The starting design is a 91-residue helical minibinder set against a nitrogen-fixing NifU domain protein from Pseudomonadota. All structures and effects on binding here come from computation rather than experiment.

Target: MPGCELRADMFNEIIVKNFSDPAFASELDEATASIEIGNPVCGDRIRVQLDVTDGLIKRARYQAWGCATSLATGNVFCACIDGKPLSVVLDTSNDDIETMLGELEPSQHHCLEMLRALFQWLKQIHAPAK

Starting design: NPAERMIRQIRSMGFDKEEEEAAEKGMPSQAVKDHILTVELMIEIIEEYAREQGKENDPEVQEALAILQEKYDYYVEALERVEERERREAQ

Predicted starting complex, target first:
Amino acid sequence: MPGCELRADMFNEIIVKNFSDPAFASELDEATASIEIGNPVCGDRIRVQLDVTDGLIKRARYQAWGCATSLATGNVFCACIDGKPLSVVLDTSNDDIETMLGELEPSQHHCLEMLRALFQWLKQIHAPAK
Amino acid sequence: NPAERMIRQIRSMGFDKEEEEAAEKGMPSQAVKDHILTVELMIEIIEEYAREQGKENDPEVQEALAILQEKYDYYVEALERVEERERREAQ
């Protein structure tokens, strides 16, 4: 069986919190938008489903496959955008995105790229003006 | 409950050995170690939850732990293969 003492320094507090309490992990019935972002070489994937109505992200949910960092990335993204107007989340700066996952080890940097791709995807979803 | 959500996530995620074997070919050894640690943490969280709630024999808990054990066994063996590949490539 695995030893519990091996984990102390590999995952930062943001990753541990979001991987161990995956509040937004589920499928979303009747999603209005969805995407799957992945790194085919390492097999990590994040699928995000949104219910966007009248420019509001009413619900954001994810499913993820991979290590704790990938699982946490899905939860961090959904926690950031759930319940918010799309126009507000589109103003998220690159500097803010860079810090959302905390300090990452080199083996974890692909998760930052997946997070960037998710925010870039939001820019492609258009809300009507009014 | 966080542990209950994690159990559902593990059951939904499952384990697809062929998919993992394909991904292994491109994985650095540290990524494999990250997977091992992830599984170890999940097992610890779920076993503690089961103990606190008297659910050691709950079928959903047992299924999640069985999936995690399969993942663990795979990644431990994979680590040996990936480390050997890295040694060969360093020559």

The binder's third helix lies across target Arg7, Phe11 and Phe19 and the Gly66–Ala68 stretch. Its first helix meets target Phe19–Ala23 and Trp65, while its second reaches target Cys42 and Arg45. Every edit is made in the binder, on the best design so far.

Q: How is p.Met42Tyr + p.Glu48Arg predicted to alter the interaction with the target?

A: It is diminished. Binder Tyr42 keeps methionine's contact with target Phe19 and adds Leu71, but binder Met6 loses Phe19. Position 48 makes no lasting contact before or after. The ring may crowd its neighbours, though neither edit is tested alone.

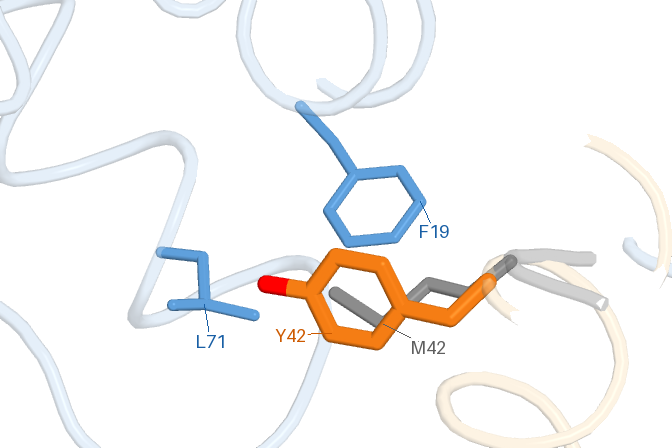
Binder p.Met42Tyr beside target Phe19 and Leu71, with the old side chain gray, the new one orange and target residues blue. Here and below, any dashes link polar atoms that lie close in one sampled model; a bond that most other predictions lack is treated as absent in the text.

Q: Imagine a variant differing only by p.His35Arg + p.Leu37Phe + p.Met42Arg. How would its predicted affinity compare?

A: It is higher, and all three edits carry forward. Binder His35 rested against target Gly66 and Cys67; Arg35 keeps Gly66, forms a salt bridge with target Asp44 and hydrogen-bonds to the Cys42 backbone. Binder Phe37 keeps target Arg7 and Phe11 but loses Met10, and binder Arg42 stays on target Phe19. The new polar bonds plausibly help, but the credit is shared.

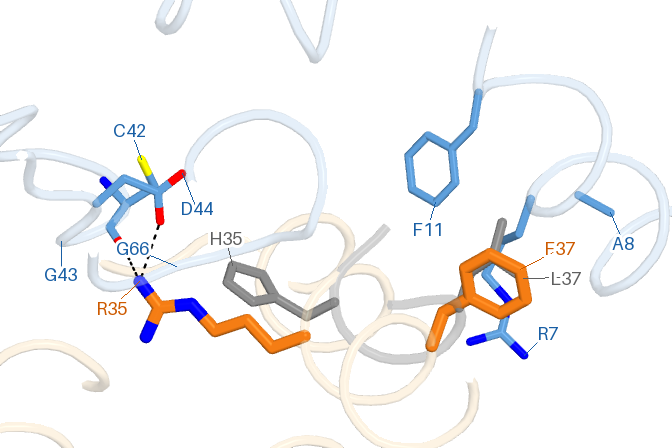
Binder p.His35Arg + p.Leu37Phe with target Arg7, Phe11, Cys42, Asp44 and Gly66.

Q: Could p.Phe37Ala + p.Glu44Asp cost the binder some of its predicted grip?

A: No, the grip tightens, and this becomes the best design so far. Binder Ala37 keeps target Arg7 and Phe11 and regains Met10. Binder Glu44 had drifted out of contact, whereas Asp44 meets target Cys4 and pairs with Arg7, which binder Glu40 now touches too. Smaller side chains may let the third helix settle closer.

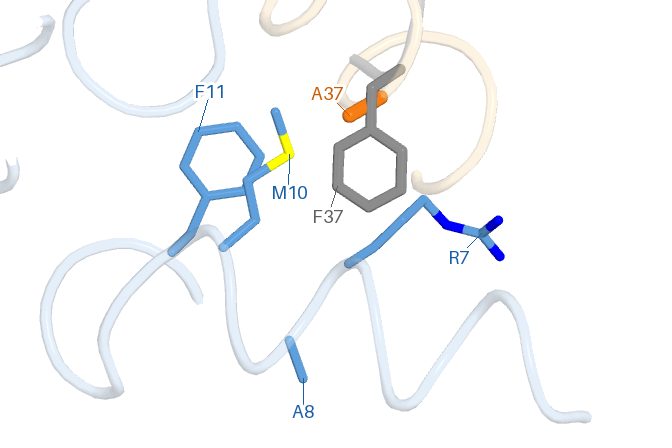
Binder p.Phe37Ala with target Arg7, Met10 and Phe11.

Q: In what direction, if any, would p.Ser12Glu + p.Glu19Val + p.Glu48Arg move predicted binding?

A: Sharply downward. Binder Val19, in the second helix, cannot keep glutamate's salt bridge to target Arg45, and positions 12 and 48 stay off the target. The first helix also loses contacts with target Ser20 and Pro22, so the broken bridge need not be the cause.

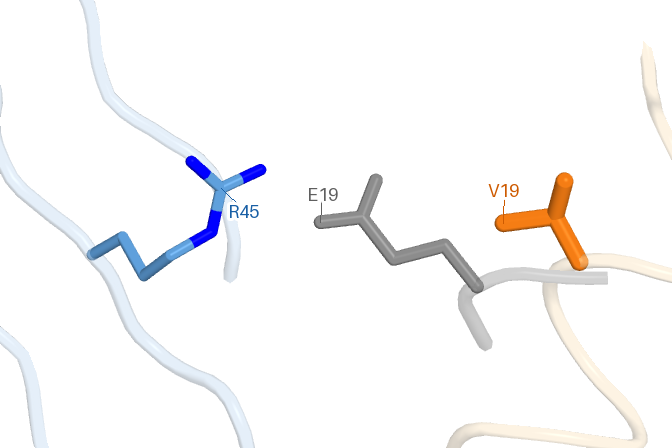
Binder p.Glu19Val near target Arg45.

Q: Predicted gain, loss or no change from p.Arg35Lys + p.Leu41Met?

A: Loss. Binder Lys35 still pairs with target Asp44 but gives up the Cys42 backbone bond and the contacts with Gly66 and Cys67. Binder Met41 meets target Arg7, Phe11 and Phe19, as leucine did. This suggests that arginine's broad, hydrogen-bonding tip offers more than charge.

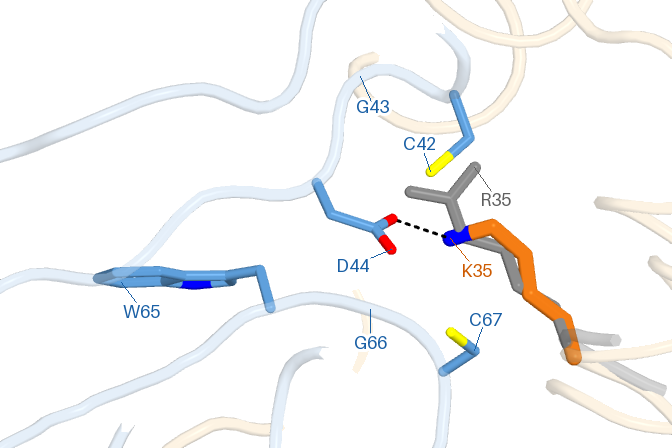
Binder p.Arg35Lys with target Cys42, Asp44, Gly66 and Cys67.

Q: Up, down or flat: how does p.Glu19Val + p.Arg42Tyr affect modelled binding?

A: Far down. The bridge to target Arg45 goes, and binder Tyr42 takes arginine's place against target Phe19. Binder Met6 loses Phe19, as in the earlier tyrosine variant, and both it and binder Arg5 leave target Pro22. The ring may be unsettling the first helix.

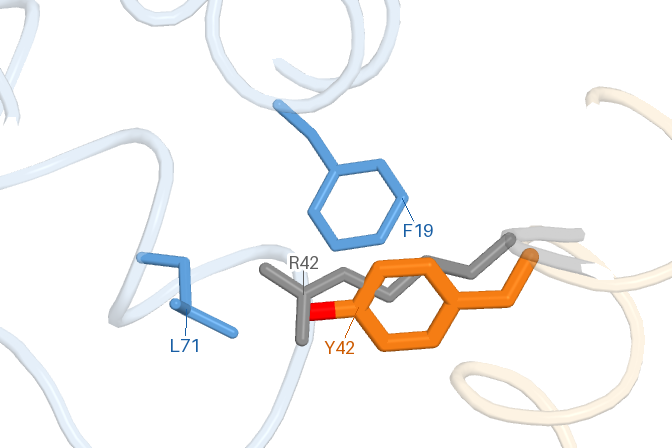
Binder p.Arg42Tyr with target Phe19 and Leu71.

Q: What is p.Gln9Ile + p.Glu19Ile + p.Thr38Leu expected to do to the interaction?

A: It is greatly diminished, and the binder cannot be placed reliably, so the new contacts are unknown. Binder Gln9 had touched target Pro22 and Ala25, and binder Glu19 had paired with target Arg45. Binder Thr38 had nestled among target Phe19, Cys67 and Ala68, hydrogen-bonding to the Ala68 backbone. Leucine is larger and lacks the hydroxyl, making it a plausible culprit.

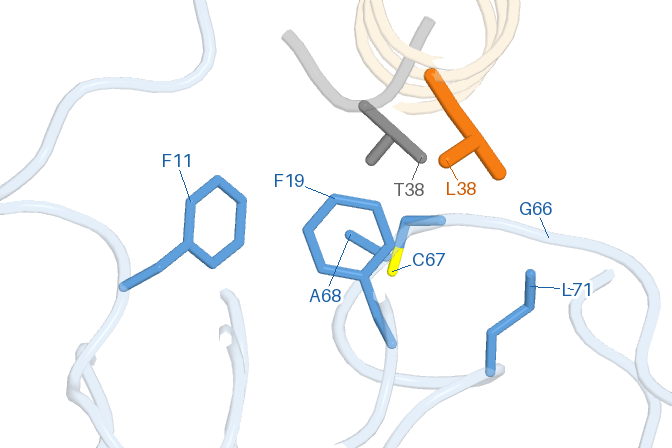
Binder p.Thr38Leu with target Phe19, Cys67 and Ala68.

Q: Suppose the binder carries p.Met6His + p.Arg42Trp + p.Asp44Glu. How would its predicted affinity compare?

A: It is lower. Binder His6 trades some nonpolar contact for hydrogen bonds to the target's Phe19 and Ser20 backbone. Binder Trp42 keeps target Phe19 and adds Leu71, while binder Glu44 keeps target Arg7 but loses Cys4. Binder Arg5 also loses its salt bridge to target Asp21, so the new contacts may come at the first helix's expense.

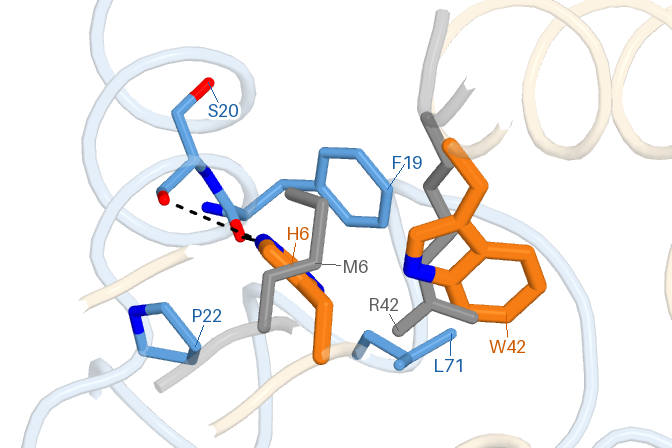
Binder p.Met6His + p.Arg42Trp with target Phe19, Ser20, Pro22 and Leu71.

Q: Could p.Glu19Val + p.Leu41Met loosen the modelled grip?

A: No, it stays about as before. Binder Val19 only grazes target Arg45, and binder Met41 keeps all of leucine's partners. The salt bridge therefore looks dispensable, and the earlier losses more likely arose from the edits accompanying these two.

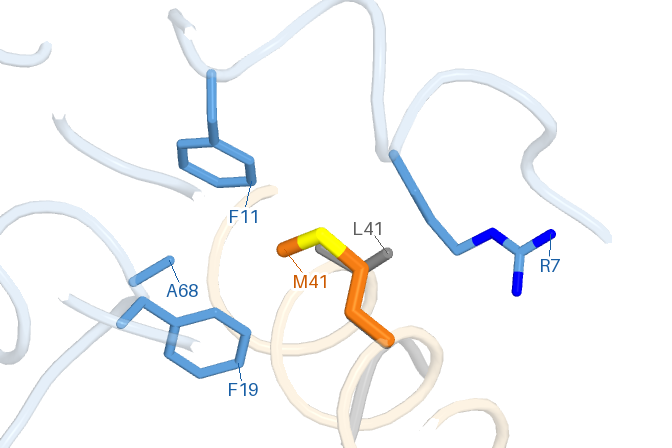
Binder p.Leu41Met with target Arg7, Phe11 and Phe19.

Q: Which way, if any, would p.Pro2Lys + p.Glu19Ser + p.Ala37Val move predicted binding?

A: It stays roughly put. Binder Lys2 lies against target Asp21 as proline did, and binder Ser19 gives up the bridge to target Arg45. Binder Val37 keeps target Arg7, Met10 and Phe11, so this partly nonpolar patch seems to accept either small side chain.

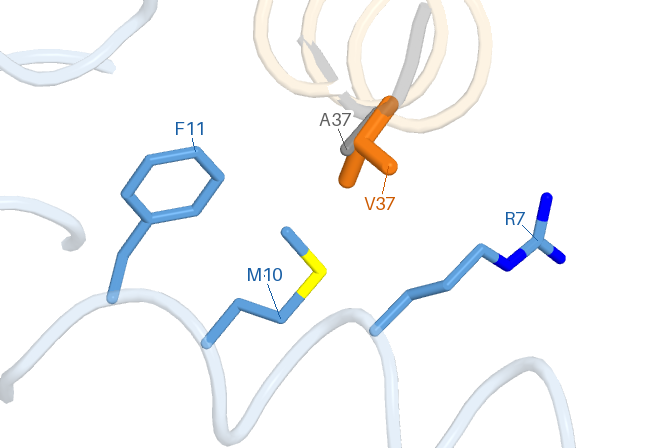
Binder p.Ala37Val with target Arg7, Met10 and Phe11.

Q: Is gain, loss or no change predicted from p.Glu19Gln + p.Leu41Ile + p.Asp44Glu?

A: Essentially no change. Binder Gln19 merely brushes target Arg45 and Trp65, and binder Ile41 keeps leucine's partners. Binder Glu44 loses target Cys4 but still pairs with Arg7. Nonpolar character at 41 and negative charge at 44 appear to matter more than exact shape.

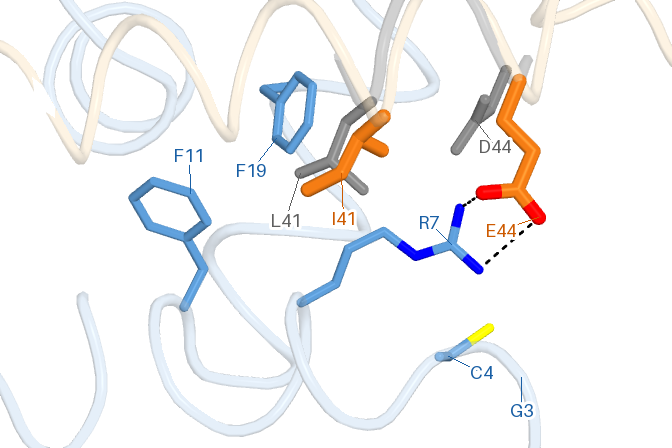
Binder p.Leu41Ile + p.Asp44Glu with target Cys4, Arg7, Phe11 and Phe19.

Q: Up, down or flat: where does p.Met13Gln + p.Lys25Glu + p.Arg42Gln leave computed binding?

A: About flat. Binder Met13 lay against target Gln63 and Trp65; Gln13 instead hydrogen-bonds to the Ala64 backbone, perhaps an even trade. Position 25 stays off the target. Binder Gln42 keeps target Phe19, suggesting that a positive charge is unnecessary there.

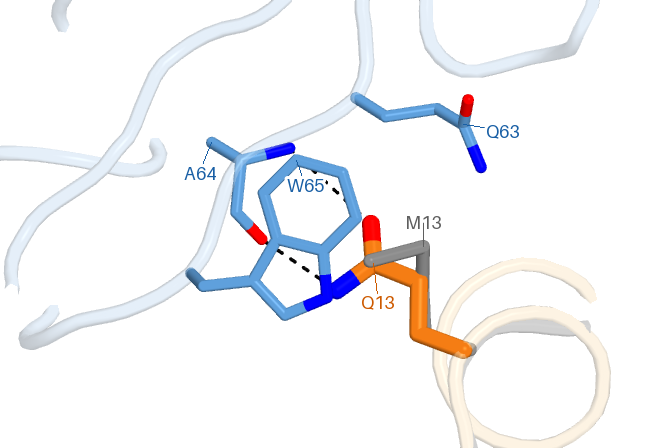
Binder p.Met13Gln with target Gln63, Ala64 and Trp65.

Q: How is p.Pro2Gly + p.Arg35His predicted to alter the interaction?

A: It is greatly diminished. Binder Gly2 only skims target Ser20–Pro22, where proline had rested on Asp21. Binder His35 keeps target Gly66, but the salt bridge to target Asp44 becomes a hydrogen bond, and Cys42 and Cys67 are lost. Histidine's shorter reach and glycine's flexibility could both contribute.

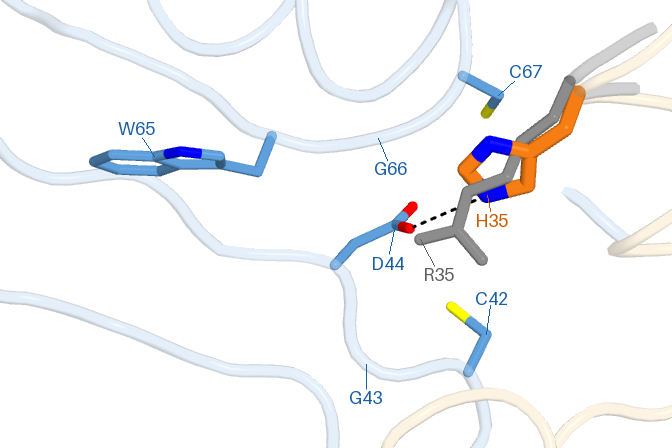
Binder p.Arg35His with target Cys42, Asp44, Gly66 and Cys67.

Q: Picture a variant with p.Met6His + p.Ala31Ser. How would its predicted affinity compare?

A: It is lower. Binder His6 again hydrogen-bonds to the target's Phe19 and Ser20 backbone, and binder Gln9 again loses target Pro22. Position 31 swaps a glancing contact with target Cys42 for one with Ser107. Flexible, nonpolar methionine may fit the surface around target Phe19 and Pro22 better than a polar ring.

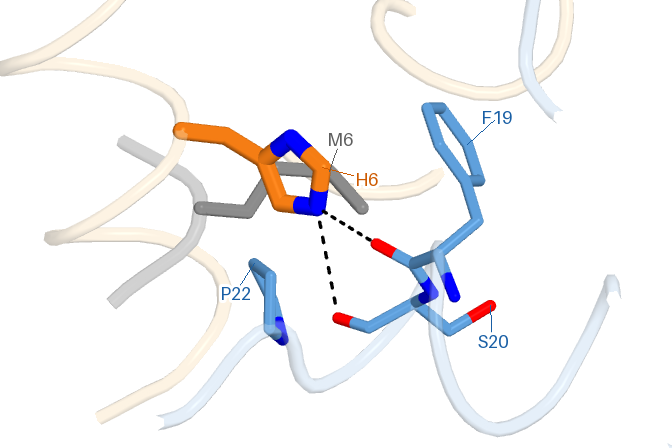
Binder p.Met6His with target Phe19, Ser20 and Pro22.

Q: Could p.Met6His + p.Glu19Val weaken the predicted grip?

A: Yes, it loosens. Binder His6 makes the same backbone bonds, while the first helix loses its bridge to target Asp21 and contacts with Pro22 and Ala25. Binder Val19 leaves target Arg45, but that edit was tolerated elsewhere, which points toward histidine.

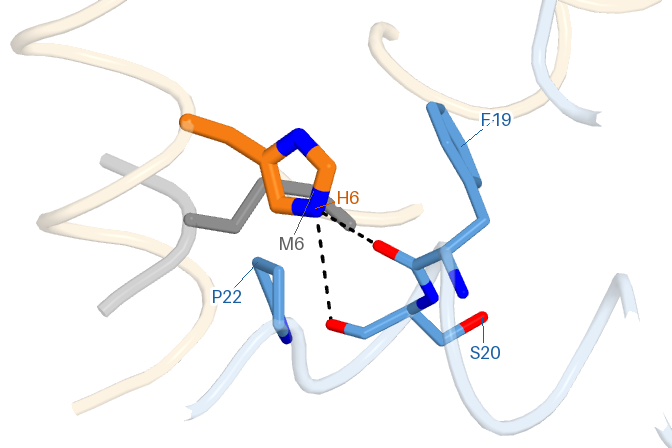
Binder p.Met6His beside target Phe19, Ser20 and Pro22.

Q: In what direction, if any, would p.Gly26Phe + p.Thr38Trp + p.Glu40Asp move modelled binding?

A: Steeply downward, with no trustworthy placement of the binder. Previously, binder Gly26 grazed target Val41, binder Glu40 paired with target Arg7, and binder Thr38 bonded to the target's Ala68 backbone. Tryptophan probably overfills threonine's niche, as leucine may have, though the other edits could also be responsible.

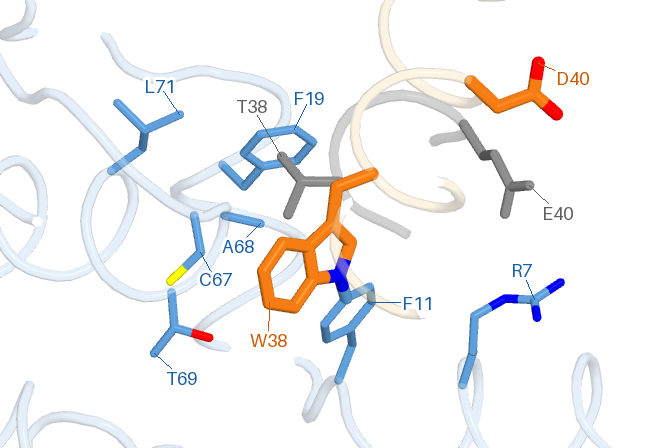
Binder p.Thr38Trp + p.Glu40Asp with target Arg7, Phe19, Cys67 and Ala68.

Q: Predicted gain, loss or no change from p.Met6Leu + p.Arg35Tyr?

A: A large loss. Binder Leu6 makes only faint contact with target Phe19 and Pro22, which methionine covered. Binder Tyr35 keeps target Gly66 and Cys67 and hydrogen-bonds to target Asp44, but lacks the salt bridge and the Cys42 backbone bond. Either edit could be costly.

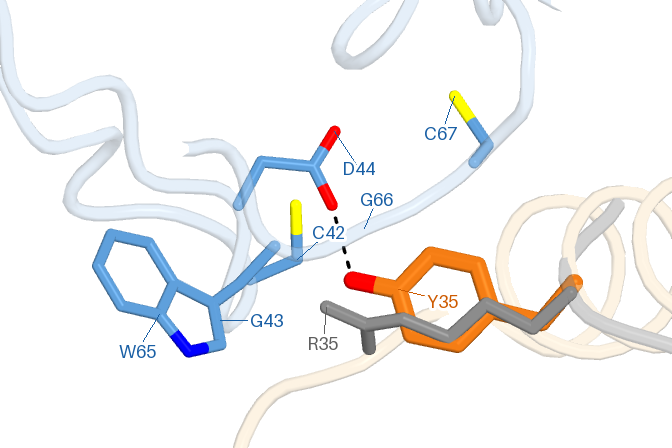
Binder p.Arg35Tyr with target Cys42, Asp44, Gly66 and Cys67.

Q: Up, down or flat: how does p.Glu40Arg + p.Arg42Leu + p.Asp44Gly affect predicted binding?

A: Far down. The binder's salt bridges to target Arg7 vanish: Arg40 touches target Cys4 instead, and Gly44 makes no lasting contact. Binder Leu42 stays on target Phe19, but the first helix loses contacts there and at Pro22. Replacing the acids around target Arg7 with a net positive charge probably hurts.

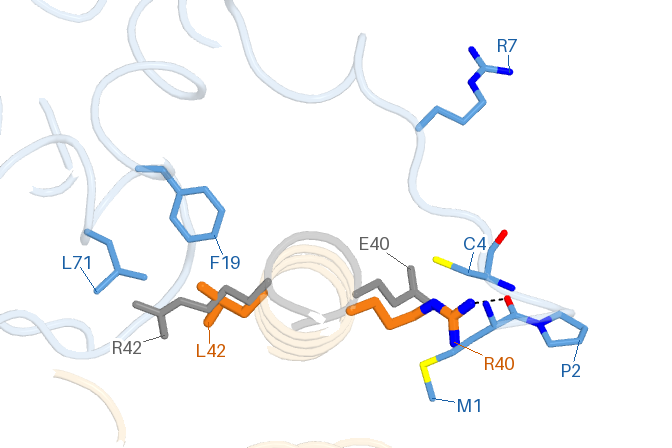
Binder p.Glu40Arg + p.Arg42Leu with target Cys4, Arg7 and Phe19.

Q: What is p.Pro2Val + p.Met27Phe expected to do to the interaction?

A: It is greatly diminished. Binder Val2 keeps target Asp21 and adds Ser20, and binder Phe27, in a loop, touches target Cys42 as methionine did. The edited residues' own contacts do not explain the drop, although binder Met6 loses target Phe19 and Ser20.

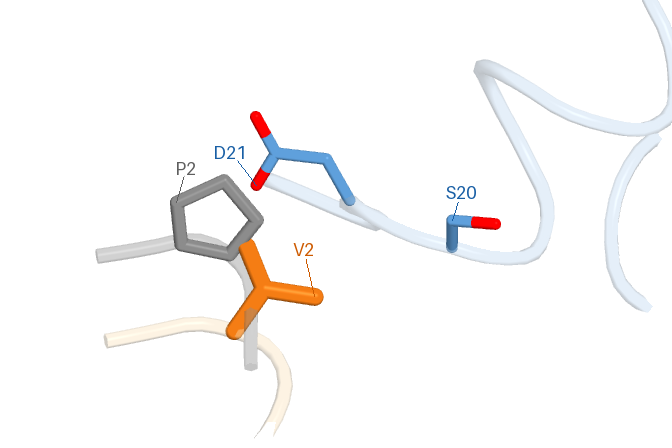
Binder p.Pro2Val with target Ser20 and Asp21.

The best design overall carries p.His35Arg + p.Leu37Ala + p.Met42Arg + p.Glu44Asp relative to the start. It is predicted to bind far better, with a confidently modelled interface.

Final design: NPAERMIRQIRSMGFDKEEEEAAEKGMPSQAVKDRIATVELRIDIIEEYAREQGKENDPEVQEALAILQEKYDYYVEALERVEERERREAQ

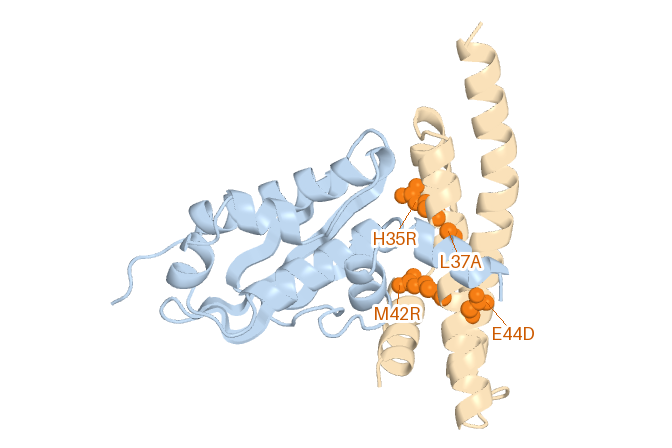
The whole final complex, with the target pale blue, the binder pale orange and side chains that differ from the start as orange spheres.

Because edits always came in groups, individual preferences remain inferences. The predictions favor an interface carried by the binder's third helix. Arg35 reaches target Asp44 and the Cys42 backbone, and small, hydroxyl-bearing Thr38 bonds to the target's Ala68 backbone. Alanine or valine at 37 and leucine, methionine or isoleucine at 41 cover the patch around target Phe11, while acids at 40 and 44 pair with target Arg7. Beside target Phe19, position 42 suits flexible, polar arginine or glutamine, and Met6 holds the first helix against target Phe19–Pro22. The binder's Glu19 salt bridge appears optional.

The predictions disfavor variants that replace binder Arg35 or Met6, put bulk at 38 or an aromatic ring at 42, or strip away the acids facing target Arg7.